# Reading an interface on a histidine phosphatase

## The face the binder covers

The surface in question was a patchwork: a helix carrying large hydrophobic side chains and an acid, a loop with a basic and an acidic residue close together, and two further loops where arginines sat near greasy neighbours. It belonged to a histidine phosphatase family protein from Alphaproteobacteria. The binder was an antibody Fv, with a heavy chain (HC) and a light chain (LC). Every structure and every outcome here was computed, not measured, so the bench might tell a different story.

Target sequence: MLLVRHGESAWNVVFGELRIDTGIADPELTATGREQAQSAAAQLAGQGVERLLASPYRRTLETASIIADTLGLDIEVEPLVRERCAFSCDQGSPPELLRRRWPSLDFTGLEPDWWGRRIESVDALQLRATEFIRRAALDPARERTAVVSHWGFILAATGRSVDNADIVRLPEAVPL

Starting binder, both chains: VH: QVQLVQSGAELKKPGASVKLSCKASGYTFTAYNASWVKQATGQGLEWIGEIKTSSGKTYYNEKFKGRATLTADKSTSTAYMELRSLRSEDSAVYFCARSDRYGTMDIWGTGTTVTVSS VL: DIQMTQSPSSLSASVGDRVTITCKASDHIHDNLAWYQQKPGQAPRLLISGASSLETGVPSRFSGSGTGKDYTLTISSLQPEDFATYYCQQLKKAPLTFGGGTKVEIK

Residues were counted straight along each chain, not by an antibody numbering scheme. In the starting model, HC lay over the target's helix around Gly16 and Leu18 and reached Arg84, Phe87 and Trp151. LC covered the loop from Arg19 to Asp21 and the stretch around Arg118 and Ile119. Each step below changed one binder residue and was compared with the parent sequence, meaning the best design up to that point.

## The Asp21 loop and the Phe87 patch

The first step was LC lysine 92 to phenylalanine, in the third LC loop. Lys92 formed a salt bridge with the target's Asp21, and its side chain and backbone both hydrogen-bonded to that residue's backbone. With this mutation applied, contact with the target was predicted to weaken, by a plain margin, and the parent stayed as it was. The model could not place the variant confidently, so there were no new contacts to read. A likely reason is that phenylalanine has no positive charge to offer Asp21.

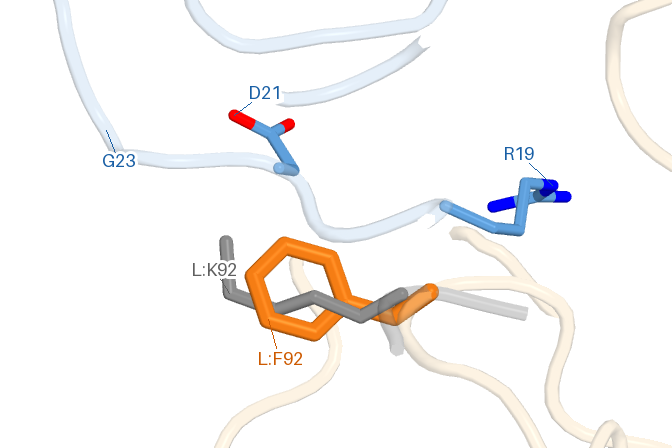
Close-up of LC lysine 92 to phenylalanine, old side chain gray and new one orange, with target residues Arg19, Asp21 and Gly23 in blue. Here and below, any dashes link polar atoms that lie close in one sampled model; a bond that most other predictions lack is treated as absent in the text.

Next came HC tyrosine 102 to phenylalanine, in the third HC loop. Tyr102 packed against the target's Arg84, Ala86 and Phe87, while its backbone hydrogen-bonded to Arg19. The predicted binding outcome, with the parent sequence as the point of comparison, was a plain loss, and the mutation was dropped. Again no trustworthy pose emerged. The two side chains differ only by a hydroxyl, so that polar group probably mattered, though the parent's listed contacts gave it no hydrogen bond of its own.

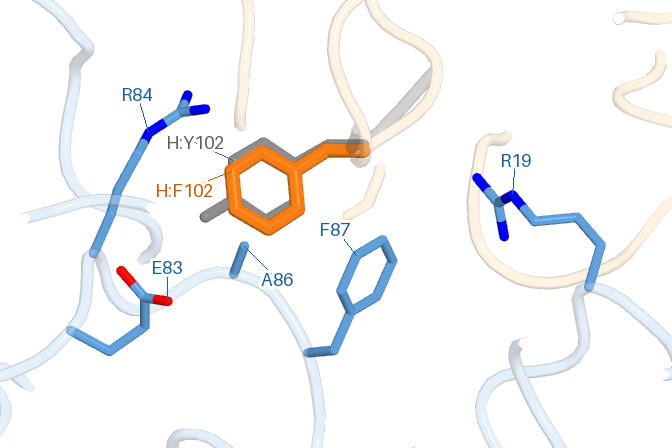
Close-up of HC tyrosine 102 to phenylalanine, with target residues Arg19, Glu83, Arg84, Ala86 and Phe87.

## The Arg118 edge and the third HC loop

The third step was LC aspartate 31 to asparagine, in the first LC loop. Asp31 held a salt bridge with the target's Arg118 and rested against Ile119. With this mutation made, binding to the target would probably be compromised, plainly so, and the parent was kept. The variant's placement was too uncertain to describe. Asparagine is close to aspartate in size but neutral, so the missing charge was the natural suspect.

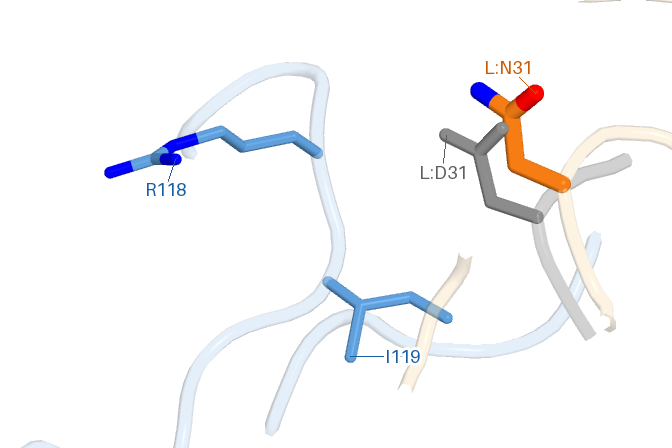
Close-up of LC aspartate 31 to asparagine, with target residues Arg118 and Ile119.

Then came HC threonine 104 to serine, toward the end of the third HC loop. Thr104 made no steady contact with the target. With the mutation applied, the hold on the target was predicted to strengthen, by a plain margin, so Ser104 was carried forward into the parent sequence. The new serine did not touch the target either, and elsewhere the salt bridge between HC Arg101 and the target's Glu83 disappeared. The contacts do not explain this gain.

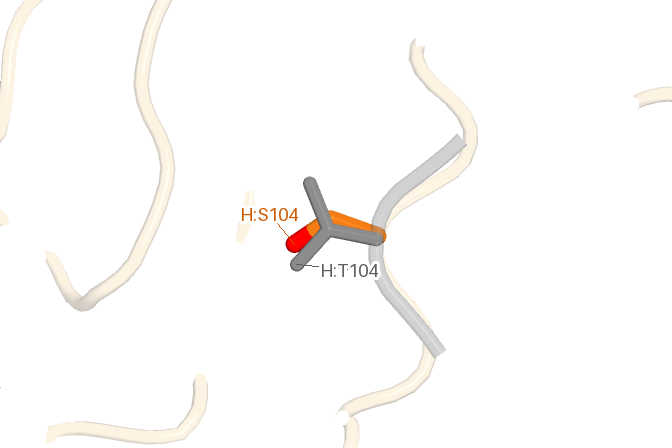
Close-up of HC threonine 104 to serine, where no target residue is close enough to be drawn.

## The Ile119 stretch and the Gly16 helix

The fifth step, on that updated parent, was LC serine 53 to asparagine, in the second LC loop. Ser53 sat at the fringe, with only marginal contact to the target's Ile119 and Ser121. The predicted binding outcome, set against the parent sequence, was a large gain, and Asn53 was carried forward. Its side chain hydrogen-bonded to the backbone of Ile119 and packed on Ser121. LC Lys92 also gained packing on Asp21, while LC Thr56 lost a hydrogen bond to Asp123. The simplest inference is that a longer side chain reached a surface that serine could not.

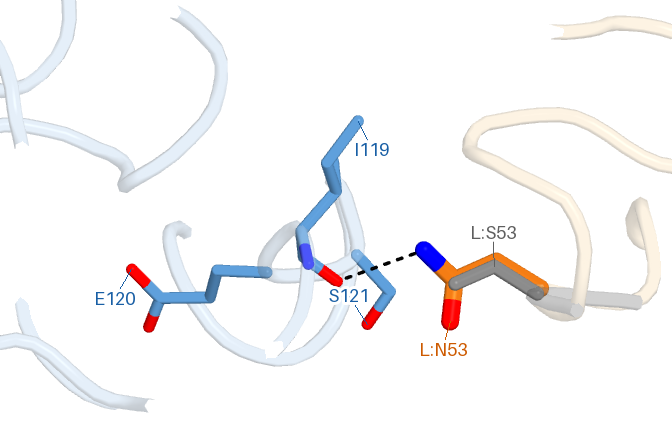
Close-up of LC serine 53 to asparagine, with target residues Ile119, Glu120 and Ser121.

On the HC side, the next mutation was tyrosine 59 to serine, in the second HC loop. Tyr59 spread over the target's Gly16, Glu17, Leu18 and Arg19, and its side chain hydrogen-bonded to the backbone of Gly16. If this mutation were made, binding would probably be badly compromised, so Tyr59 stayed. The model gave no dependable view of the serine variant. Serine keeps a hydroxyl but loses the aromatic ring, and that lost bulk probably left much of the helix uncovered.

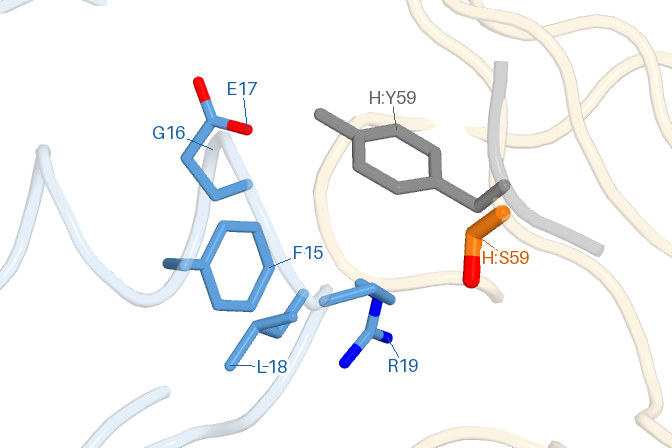
Close-up of HC tyrosine 59 to serine, with target residues Phe15, Gly16, Glu17, Leu18 and Arg19.

## Along the light chain, from Arg19 to Asp21

The seventh step was LC alanine 94 to tyrosine, in the third LC loop. Ala94 lay against the target's Arg19 and shared a backbone-to-backbone hydrogen bond with it. With this mutation applied, contact with the target was predicted to weaken by a large margin, and the parent was unchanged. No reliable pose was available for Tyr94. Tyrosine is far larger than alanine, so crowding beside Arg19 is a reasonable guess.

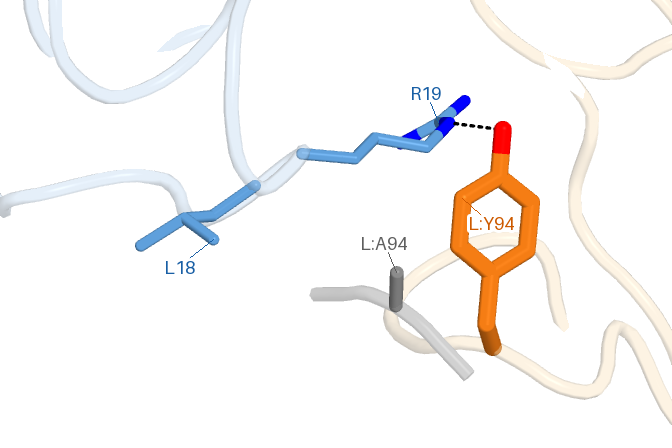
Close-up of LC alanine 94 to tyrosine, with target residues Leu18 and Arg19.

The following step returned to LC position 53, now asparagine 53 to isoleucine. Asn53 was the residue with the side-chain hydrogen bond to the backbone of Ile119 and the packing on Ser121. The predicted binding outcome, with the parent as the yardstick, was a wash, and Asn53 was retained. Ile53 gave up the hydrogen bond but packed on both Ile119 and Ser121. Greasy contact with Ile119 may have made up for the lost polar one.

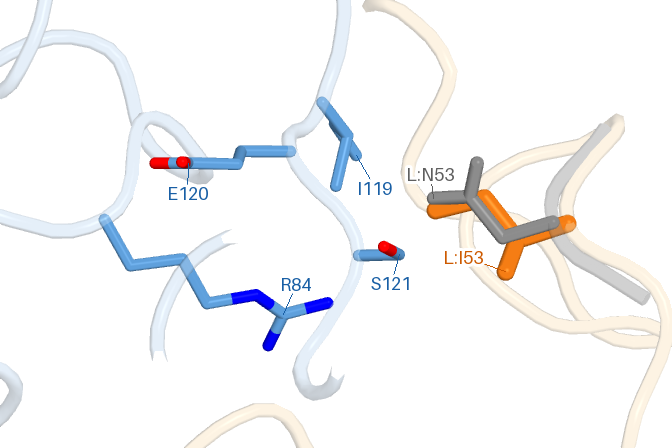
Close-up of LC asparagine 53 to isoleucine, with target residues Arg84, Ile119, Glu120 and Ser121.

LC lysine 92 to arginine came next, at the position where phenylalanine had been tried. Lys92 still held its salt bridge and backbone-to-backbone hydrogen bond with Asp21, and packed on it as well. With this mutation made, binding would probably be left untouched, and the parent kept its lysine. Arg92 preserved all three of those contacts and added a backbone hydrogen bond to Arg19. Both side chains are positively charged, which probably accounts for the similar result.

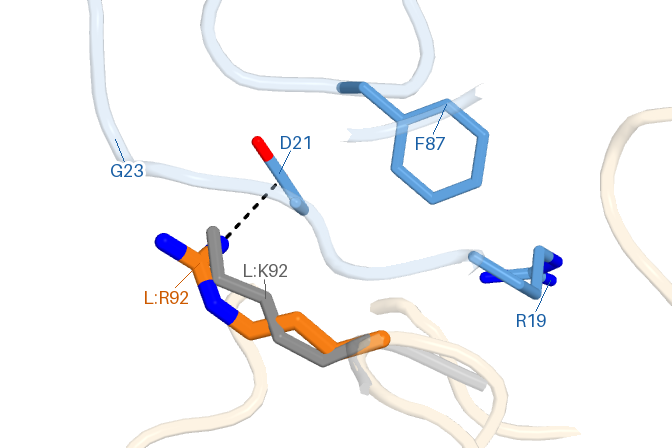
Close-up of LC lysine 92 to arginine, with target residues Arg19, Asp21, Gly23 and Phe87.

## Arg118 and Ile119 again

The tenth step was LC aspartate 31 to arginine. Asp31 was still paired with the target's Arg118 and packed on Ile119. With the mutation applied, contact with the target was predicted to weaken by a large margin, and Asp31 was kept. The variant could not be positioned with confidence. Arginine would bring a positive charge toward an already positive Arg118, so repulsion is the likely trouble.

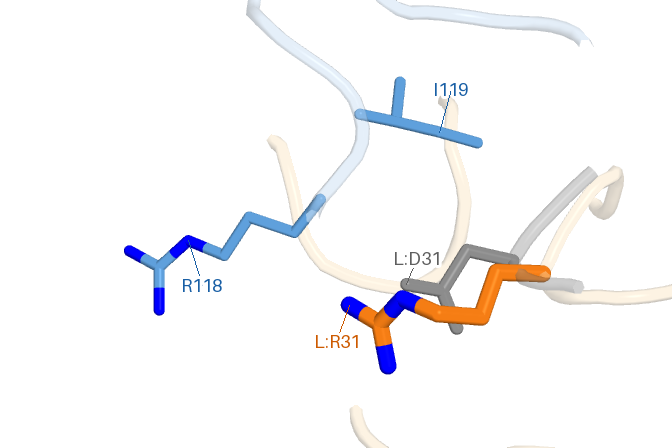
Close-up of LC aspartate 31 to arginine, with target residues Arg118 and Ile119.

LC aspartate 31 to asparagine then came back, this time on the parent carrying HC Ser104 and LC Asn53. The contacts at stake were the same salt bridge and the same packing. The predicted binding outcome against this parent was a large loss, and the mutation was not adopted. Here the pose could be read: Asn31 still packed on Ile119, but the salt bridge was gone, as was a backbone hydrogen bond from LC Gly66 to Arg118. With the packing intact, the loss of charge looked the likelier cause.

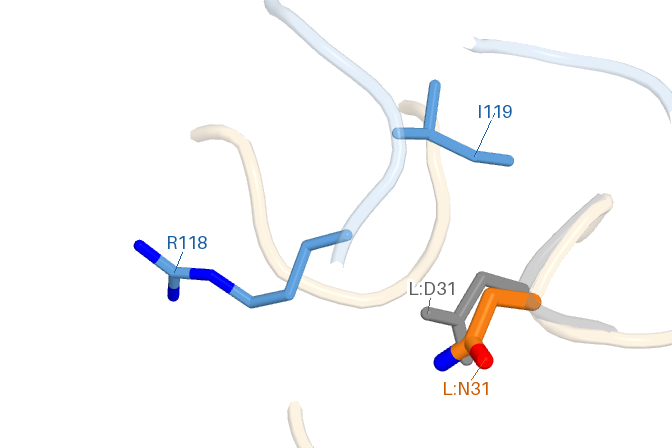
Close-up of LC aspartate 31 to asparagine on the later parent, with target residues Arg118 and Ile119.

Nearby, in the second LC loop, the next mutation was glycine 50 to phenylalanine. Gly50 only grazed Ile119. If this change were made, binding would probably be severely compromised, and glycine stayed. The model offered no firm placement for Phe50. A large ring where there had been no side chain at all may simply not have fitted.

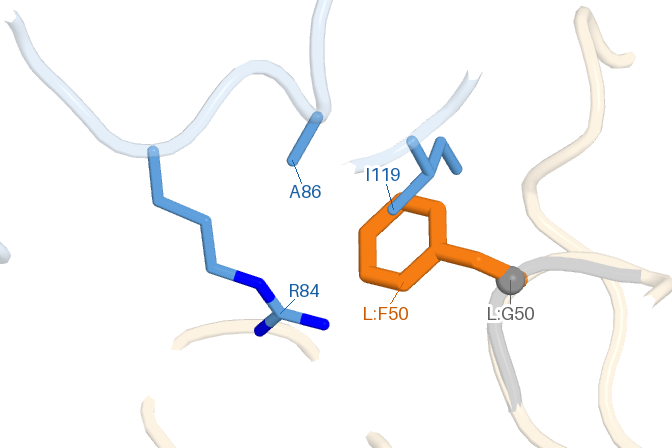
Close-up of LC glycine 50 to phenylalanine, with the variant laid onto the earlier design's pose and target residues Arg84, Ala86 and Ile119 shown.

## The Phe87 patch again

HC tyrosine 102 to phenylalanine was also repeated on the later parent. There, Tyr102 packed on Arg84, Ala86, Phe87 and Trp151, with its backbone hydrogen bond to Arg19 in place. With the mutation applied, contact with the target was predicted to weaken, by a plain margin, and the tyrosine was kept. Phe102 held the backbone hydrogen bond and the packing on Ala86 and Phe87, but lost Arg84 and Trp151; HC Tyr59 also lost its packing on Glu17. The missing hydroxyl remained the only direct difference, so it probably helped the ring sit well.

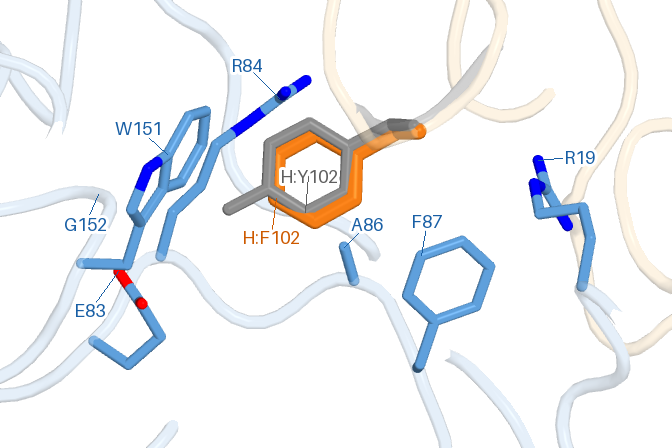
Close-up of HC tyrosine 102 to phenylalanine on the later parent, with target residues Arg19, Glu83, Arg84, Ala86, Phe87, Trp151 and Gly152.

The fourteenth step was LC asparagine 32 to alanine, in the first LC loop. Asn32 packed on the target's Phe87. The predicted binding outcome, relative to the parent sequence, was a plain loss, and Asn32 remained. Ala32 no longer packed on Phe87 and made only faint contact with Ile119. HC Arg101 moved onto Phe87 and LC Thr56 regained a hydrogen bond to Asp123, yet neither appeared to compensate. Alanine was probably too short to cover the ring.

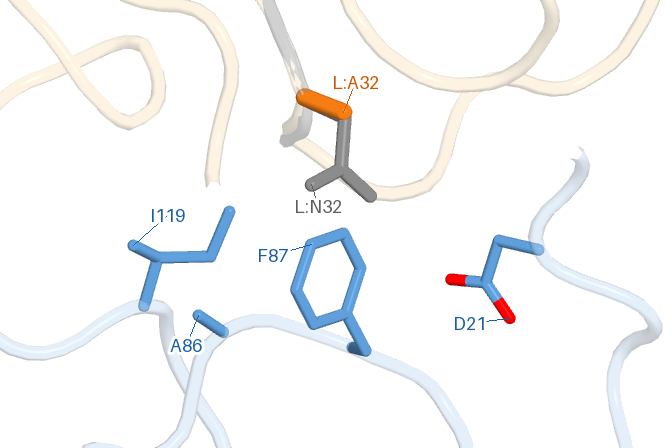
Close-up of LC asparagine 32 to alanine, with target residues Asp21, Ala86, Phe87 and Ile119.

The best design overall was therefore the starting binder with HC Ser104 and LC Asn53, predicted to bind far better than the start.

Best design, both chains: VH: QVQLVQSGAELKKPGASVKLSCKASGYTFTAYNASWVKQATGQGLEWIGEIKTSSGKTYYNEKFKGRATLTADKSTSTAYMELRSLRSEDSAVYFCARSDRYGSMDIWGTGTTVTVSS VL: DIQMTQSPSSLSASVGDRVTITCKASDHIHDNLAWYQQKPGQAPRLLISGASNLETGVPSRFSGSGTGKDYTLTISSLQPEDFATYYCQQLKKAPLTFGGGTKVEIK

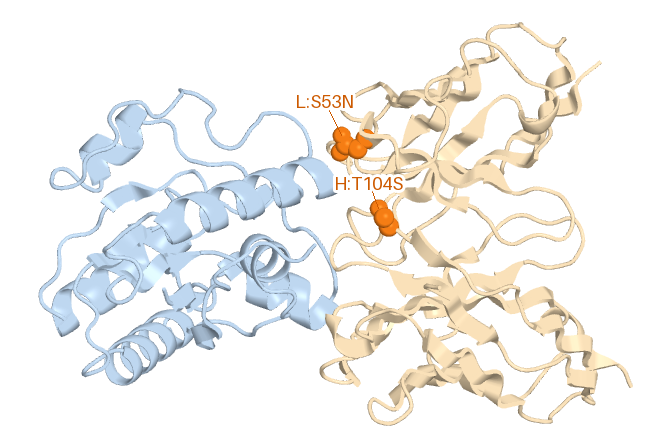
The whole final complex, target pale blue and binder pale orange, with the side chains that differ from the start as orange spheres.

## What this target wants from a binder

The predictions favor matching charge to charge at two LC positions. Position 92, facing Asp21, wanted a positive side chain: lysine and arginine scored alike, and phenylalanine did worse. Position 31, facing Arg118, wanted a negative one: neutral asparagine lost on both parents, and arginine lost heavily.

They also favor side chains with reach where the surface is open. At LC 53, asparagine and isoleucine came out level, and asparagine far ahead of serine, so length seemed to matter more than polarity. LC 32 needed something longer than alanine to cover Phe87. On HC, Tyr59 over the Gly16 helix should not shrink to serine, and Tyr102 was preferred to phenylalanine both times it was tested.

Bulk is the thing to avoid at LC 94 and LC 50, where alanine and glycine were favored over large aromatics; intermediate sizes were not tried. HC Ser104 deserves a place in the design, but as an unexplained predicted gain, not a rule to carry elsewhere.